Q: The target is the phosphoribosyltransferase from Desulfurococcaceae archaeon.

Target sequence: MSASKEILYVSWSEIHRALGMLASKVLLHGKPDVLVIIAKGGLVPGRILADFINIEDIGFIEVKFYKSIGVRGEKPYMKSASLPPLTDKNVLVVDDVVDSGRTMQLVVEYLSGYKVKSTRTLTIYVKPWSSYIPDYYYAQTTKWIIFPWEVCEAMREGVAEKDMFRELSSYCEV

Starting binder: DEDKEEFKKFLSDSFGSLDEFYDWYESLSEEEKEEYKASFFDRYSKPSFEPYKELLERIKNGEGGLDLDELFKLA

Structure prediction before any mutation:
């Protein structure tokens, strides 16, 4: 399924507000013990969320995709994981967007191999075609999302047209 | 009818724009539409969707005669 050609530019202030609202929803179910950040997309959201919910135990997971013979499309794999102890812990997994759902599905399945007490998932945006909907999200959209931390990626993709991005484009590695 | 209005509210609460959702859904091939419908209820089965749990279960079970084909045409 293909994304809309329309672009959704997200400001830093909107990101901050969205994660504050999400933190409130997370806390209604009880403060998680461990925050697991999916790199790179989850790095900034995770840092902001960690502040709102006052959590210190943080893990990191990186997922990559590759094509396998006989498998339609790209297949995800765990590139690396750096995790604190998870036994009997309530875990909250964070990324910026869920698109296909395959990354989040892989991570949730990976964490189920530990004796966690629970695993919940959070992103800011979700694509409606995703096979996985997070427990917490700010909004669903079909649009191509440009987060404020993605200026250079947006410029390299040829999609950034806002004056703010033009100001910063001279700093981008091409 | 009340279920139709509640479903519109569910979509509005779950998506940023109903027009965006309906435009996207109508752009799908018939195979893609069937794939989306087949997995729809599993996507929204988590506790975070509890306000709509009974509605979605009624629709999943065919109660009231509504199904996703009818509900996705409400744009």
């Amino acid at each position: 399924m293909s994304a809309s050609k329309e672009i959704l530019y997200v400001s830093w202030s909107e990101i901050h507000r969205a994660l504050g609202m999400l933190a409130s929803k997370v806390l209604l179910h009880g403060k998680p013990d461990v925050l697991v950040i999916i790199a790179k997309g989850g790095l900034v959201p995770g840092r902001i969320l960690a502040d709102f919910i006052n959590i210190e135990d943080i893990g990191f997971i990186e997922v990559k995709f590759y094509k396998s013979i006989g498998v339609r499309g790209e297949k995800p794999y765990m590139k690396s994981a750096s995790l604190p102890p998870l036994t009997d812990k309530n875990v909250l997994v964070v990324d910026d967007v869920v698109d296909s759902g395959r990354t989040m599905q892989l991570v949730v399945e990976y964490l189920s191999g530990y004796k966690v007490k629970s695993t919940r998932t959070l992103t800011i945006y979700v694509k409606p075609w995703s096979s996985y909907i997070p427990d917490y999200y700010y909004a669903q959209t079909t649009k191509w999302i440009i987060f404020p931390w993605e200026v250079c990626e947006a410029m390299r993709e040829g999609v950034a047209e806002k004056d703010m991005f033009r100001e910063l484009s001279s700093y981008c590695e091409v | 009818d009340e279920d139709k209005e509640e479903f519109k509210k569910f979509l509005s609460d779950s998506f940023g724009s109903l027009d965006e959702f309906y435009d996207w859904y109508e752009s799908l091939s018939e195979e893609e539409k069937e794939e989306y419908k087949a997995s729809f209820f599993d996507r929204y089965s988590k506790p975070s969707f509890e306000p709509y749990k009974e509605l979605l279960e009624r629709i999943k079970n065919g109660e009231g005669g509504l199904d996703l084909d009818e509900l996705f045409k409400l744009a």

A: All structures and binding effects here are model predictions, not experimental findings.

Q: What happens with leucine in place of Phe15 and phenylalanine in place of Tyr44 in the binder?

A: This candidate is a poorer predicted binder than the start. Neither has a reliable placement on the target, so contacts cannot explain the difference.

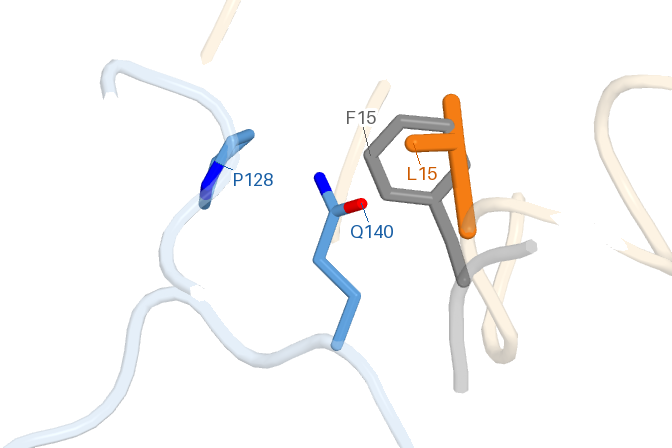
Leucine in place of Phe15 near target Pro128 and Gln140, with the old side chain gray, the new one orange and target residues blue. Throughout, dashed lines are the polar contacts of just the one model drawn; the description keeps to bonds found in a majority of the models.

Q: And arginine in place of Glu32, with aspartate in place of Arg43?

A: Predicted affinity decreases. Both swaps reverse a charge in the binder's third helix, but the binding mode stays uncertain and offers no explanation.

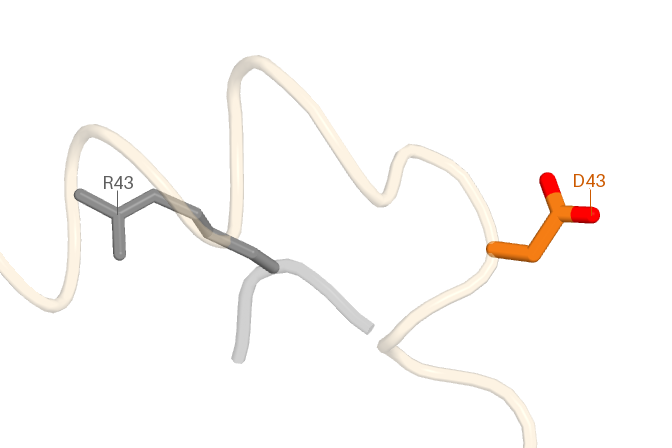
Aspartate in place of Arg43, with the old binder overlaid on the new pose and no target residue close enough to draw.

Q: What about tryptophan in place of both Glu20 and Phe49?

A: The modelled interaction gets weaker, again without a trustworthy arrangement to interpret. The start remains the best design so far.

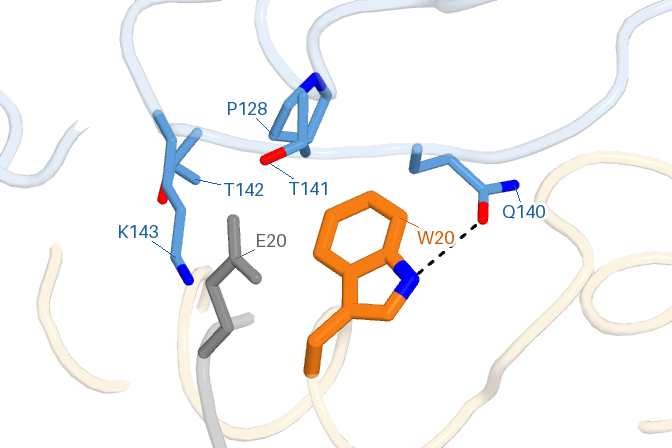
Tryptophan in place of Glu20, near target Gln140, Thr141, Thr142 and Lys143.

Q: How does aspartate in place of Ser17 fare alongside leucine in place of Arg43?

A: The pair is predicted to stabilize the complex, and both swaps carry forward. The binder now has a defined position, with Leu43 resting against the target's Ser131 and Ile133, while Asp17 makes no consistent contact. An uncharged, greasy side chain plausibly suits Ile133 better than arginine does, though neither swap is tested alone.

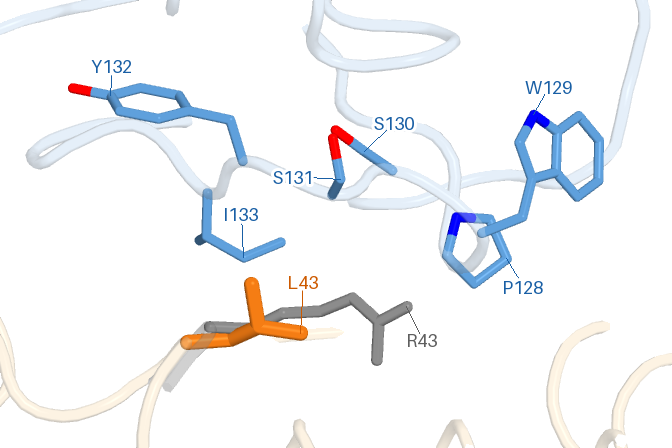
Leucine in place of Arg43, beside the target stretch from Pro128 to Ile133.

Q: Suppose that design takes leucine in place of Ser14 and lysine in place of Trp24.

A: Predicted affinity decreases sharply, and the placement becomes unreliable. Beforehand, the backbone of Ser14 hydrogen-bonds to that of target Gln140, and Trp24 lies against target Pro128, Trp129 and Thr142. A flexible, charged lysine is probably a poor substitute for that broad ring.

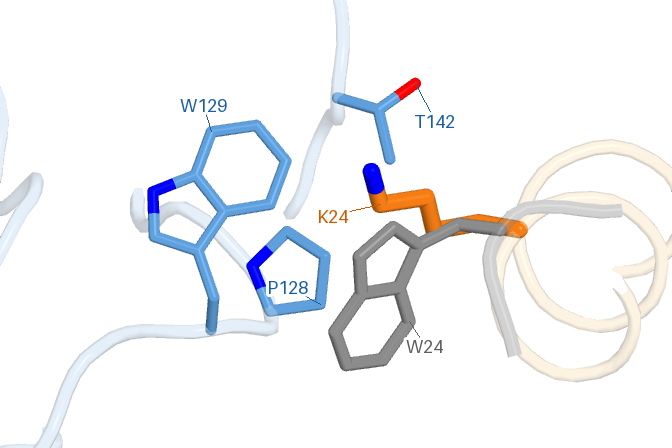
Lysine in place of Trp24, overlaid on the earlier pose with target Pro128, Trp129 and Thr142.

Q: What comes of tryptophan in place of Phe15 and glutamine in place of Glu20?

A: It is a much poorer predicted binder, with no dependable pose. In the best design so far, Phe15 leans on target Gln140, while Glu20 hydrogen-bonds to target Thr141 and Thr142 and the backbone of Thr142 and Lys143. Glutamine may accept those bonds less well than a carboxylate, or tryptophan may be too bulky.

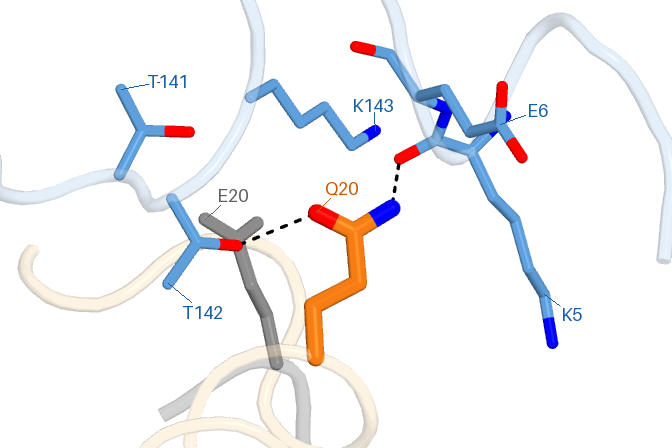
Glutamine in place of Glu20, near target Glu6, Thr141, Thr142 and Lys143.

Q: And glutamine in place of both Ser14 and Ser48?

A: These swaps are predicted to boost binding, giving a new best design so far. Gln14 keeps serine's backbone bond to target Gln140, adds side-by-side contact with it and hydrogen-bonds to target Tyr137. Gln48 still touches target Asp135, but its hydrogen bond moves from that residue's backbone to Pro134's. Binder Lys46 loses some contact with Asp135. Glutamine's longer reach and polar tip may help at either position.

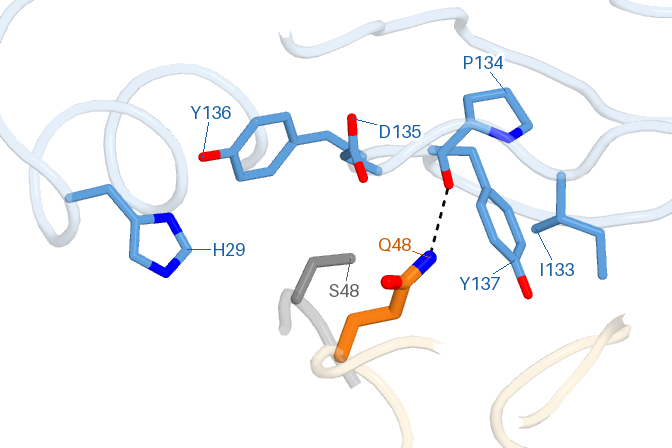
Glutamine in place of Ser48, near target Pro134, Asp135 and Tyr137.

Q: What do histidine in place of Tyr36 and aspartate in place of Lys46 do?

A: They are predicted to destabilize the complex severely, leaving its geometry uncertain. Tyr36 only grazes target Pro128, but Lys46 forms a salt bridge with target Asp135 and a hydrogen bond to the backbone of Ile133. Aspartate would set one negative charge against another, making it the likelier cause.

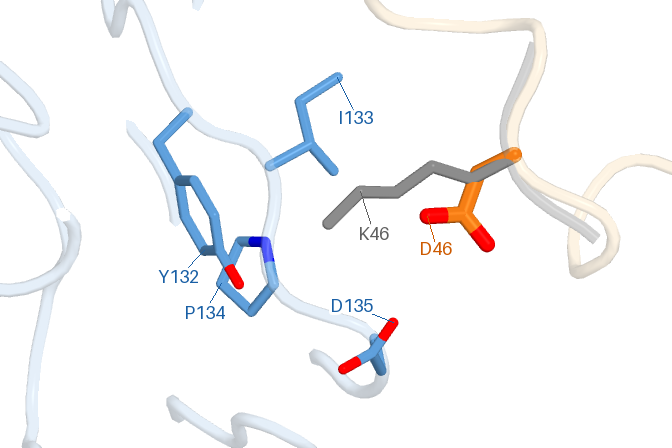
Aspartate in place of Lys46, overlaid on the earlier pose with target Tyr132 through Asp135.

Q: How about valine in place of Gln14 and serine in place of Gln48?

A: The modelled interaction gets far weaker. Val14 only brushes target Tyr137 and Gln140, losing glutamine's hydrogen bonds to both. Ser48 loses the bond to the target's Pro134 backbone and hardly meets Asp135. Both side chains seem too short, although serine does reach the target in an earlier design, so context matters.

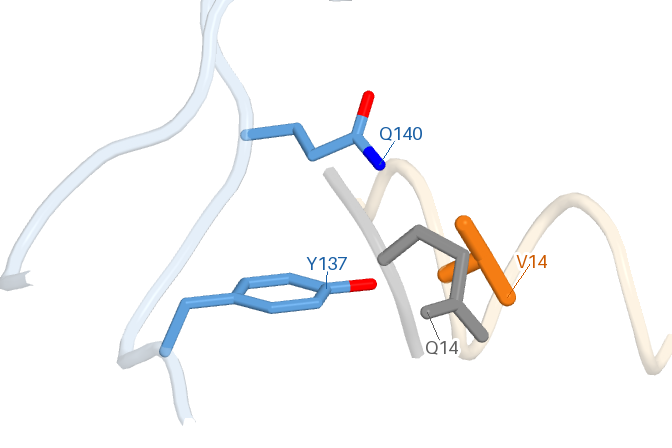
Valine in place of Gln14, with target Tyr137 and Gln140.

Q: What if the binder has leucine in place of Gln48 and isoleucine in place of Phe49?

A: Predicted affinity decreases steeply. Leu48 touches target Lys25, Asp135, Tyr136 and Tyr137, but cannot make glutamine's hydrogen bond to Pro134. Ile49 has no lasting contact, whereas Phe49 nestles against target Ile133 and Tyr137. Leucine's wider contact apparently does not repay the missing bond and ring.

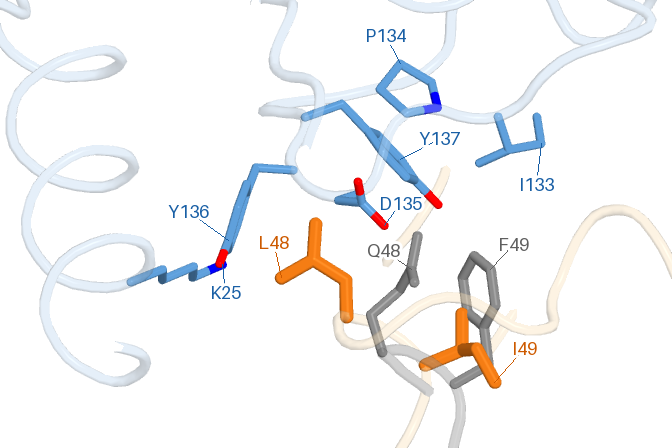
Leucine in place of Gln48 and isoleucine in place of Phe49, with target Lys25 and Ile133 through Tyr137.

Q: And glutamate in place of Asp17, with tryptophan in place of Tyr44?

A: This is predicted to diminish binding greatly, and no clear docking remains. Asp17 merely skims target Lys143, while Tyr44 sits against target Ile133 and hydrogen-bonds to Gln140. Tryptophan is larger and lacks the hydroxyl, so it may not serve both partners.

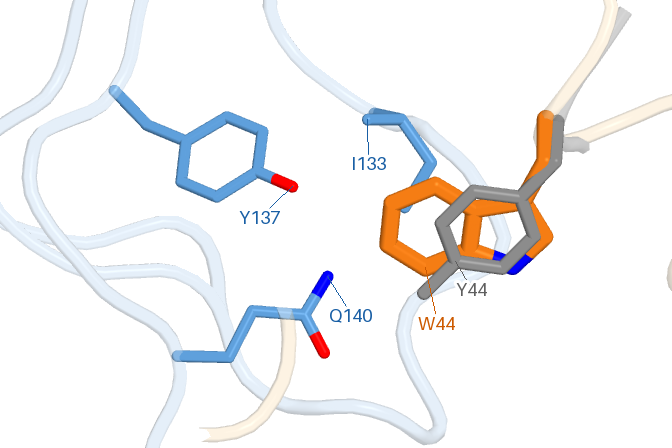
Tryptophan in place of Tyr44, with target Ile133, Tyr137 and Gln140.

Q: What follows from glutamate in place of Gln14 and threonine in place of Phe15?

A: The candidate is a far poorer predicted binder. Glu14 still hydrogen-bonds to target Tyr137 but loses the backbone pairing and packing with Gln140. Thr15 keeps phenylalanine's contact with Gln140 but not with target Pro128, which binder Phe21 now touches. A looser hold around Gln140 may be responsible.

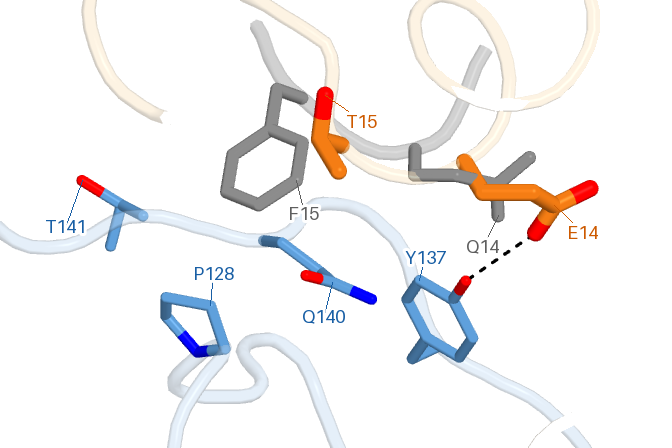
Glutamate in place of Gln14 and threonine in place of Phe15, with target Pro128, Tyr137, Gln140 and Thr141.

Q: How does the binder respond to leucine in place of both Gly16 and Phe72?

A: Predicted affinity increases greatly, making this the best design so far. Gly16 scarcely reaches target Ala139 and Gln140, but Leu16 fits against target Leu8, Ala139 and Thr141 and pairs its backbone with Gln140's. Binder Leu43 gains contact with target Tyr132, and Gln48 bonds to the Asp135 backbone, while binder Gln14 and Glu20 stop packing against Gln140 and Thr141, respectively. Position 72 stays out of steady contact, so covering a largely nonpolar patch with Leu16 is the likely, though not isolated, benefit.

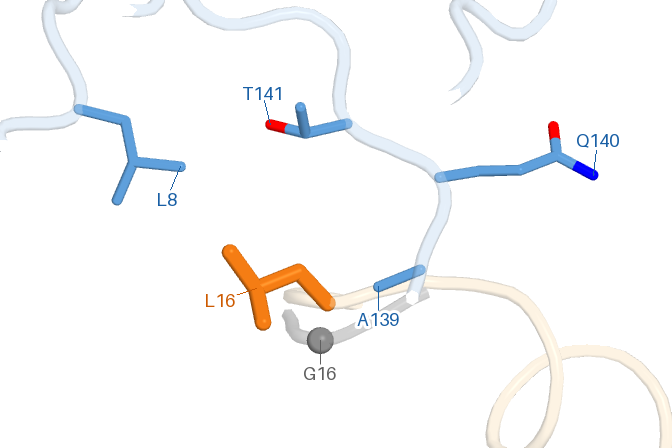
Leucine in place of Gly16, with target Leu8, Ala139, Gln140 and Thr141.

Q: What about proline in place of Glu20 and leucine in place of Glu32?

A: The modelled interaction gets much weaker, and the binder has no settled position. Glu32 has no regular target partner, but Glu20 hydrogen-bonds to target Thr142 and the Lys143 backbone. Proline cannot supply those side-chain bonds and may also disturb the binder's second helix.

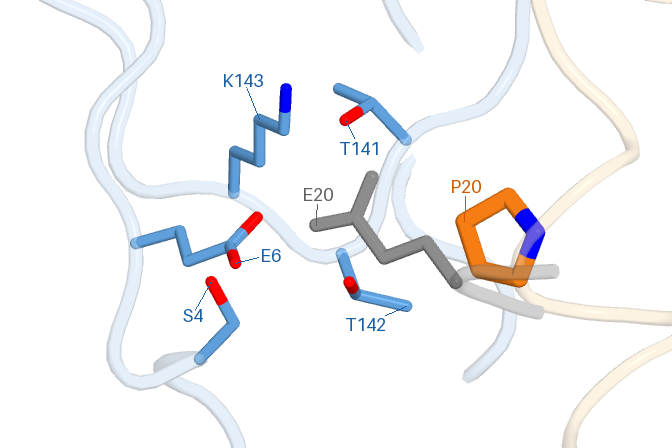
Proline in place of Glu20, overlaid on the earlier pose with target Glu6 and Thr141 through Lys143.

Q: And asparagine in place of Phe15, together with lysine in place of Glu20?

A: The combination is predicted to destabilize the complex heavily, with no credible pose. Glu20 lies near the like-charged target Glu6, so lysine might look attractive, but its amine cannot accept glutamate's hydrogen bonds. Asparagine also removes the ring that covers target Pro128 and Gln140. Either loss could matter.

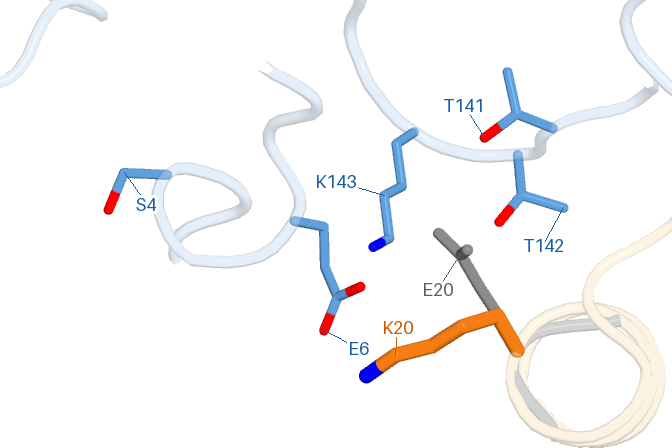
Lysine in place of Glu20, near target Glu6, Thr142 and Lys143.

Q: What is the effect of arginine in place of Tyr36 and alanine in place of Leu43?

A: Together they are predicted to diminish binding markedly. Where Tyr36 only grazes target Pro128, Arg36 lies along target Trp129 and hydrogen-bonds to its backbone. Ala43, however, gives up leucine's contact with target Tyr132 and hardly reaches Ile133. Binder Tyr44 also leaves Ile133, though Lys46 moves against it and Glu20 regains target Thr141. The lost hydrophobic cover seems to outweigh the additions.

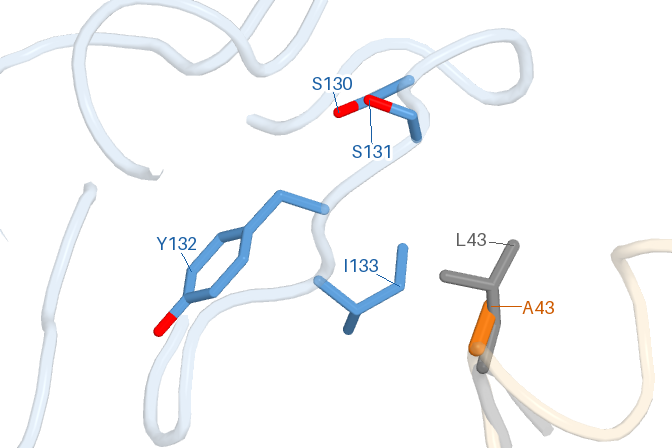
Alanine in place of Leu43, with target Ser130 through Ile133.

Q: And tyrosine in place of Trp24, with glycine in place of Tyr44?

A: Predicted affinity decreases substantially. Tyr24 keeps tryptophan's contacts with target Pro128, Trp129 and Thr142 but misses Met1. Gly44 loses tyrosine's hold on target Ile133 and Gln140. The binder shifts, with Phe15 leaving target Pro128 and both Leu43 and Lys46 leaving Tyr132. New contacts, from binder Gln14 to Gln140 and from Lys46 to Ile133 and Pro134, do not appear to compensate. Glycine may both leave a gap and loosen the third helix.

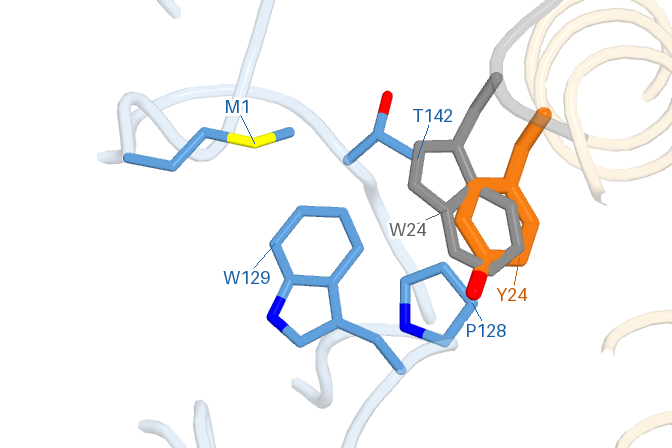
Tyrosine in place of Trp24, with target Met1, Pro128, Trp129 and Thr142.

Q: Which design comes out best overall?

A: The one carrying Gln14, Leu16, Asp17, Leu43, Gln48 and Leu72. It is a far better predicted binder than the start, and its interface is modelled with confidence.

Final sequence: DEDKEEFKKFLSDQFLDLDEFYDWYESLSEEEKEEYKASFFDLYSKPQFEPYKELLERIKNGEGGLDLDELLKLA

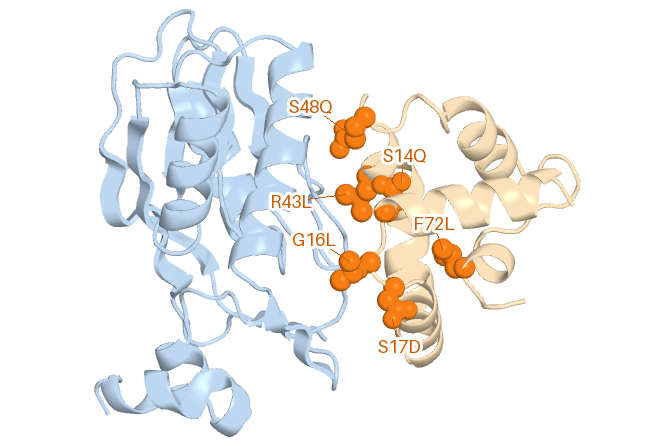
The final complex, with the target pale blue, the binder pale orange and side chains that differ from the start as orange spheres.

Q: What does this target want from a binder?

A: The predictions favor nonpolar cover and hydrogen bonds along the target's loop residues from Pro128 to Lys143. Leucine suits binder position 16, against target Leu8, Ala139 and Thr141, and position 43, against Tyr132 and Ile133. Aromatic rings supply further cover: binder Phe15 on target Pro128 and Gln140, Trp24 on Pro128 and Trp129, Phe49 on Ile133 and Tyr137, and Tyr44 on Ile133, with a hydrogen bond to Gln140.

The favored polar residues have long side chains: binder Gln14 for target Tyr137, Glu20 for Thr142 and Lys143, Lys46 for the Asp135 salt bridge, and Gln48 for the backbone of Pro134 and Asp135. Binder positions 14 and 16 also pair their backbones with target Gln140.

The predictions discourage shrinking the nonpolar anchors, enlarging Phe15 or Tyr44 to tryptophan, replacing Glu20, putting a negative charge at 46, or trading the glutamines for nonpolar residues. Since every swap comes paired with another, these preferences for individual positions remain inferences.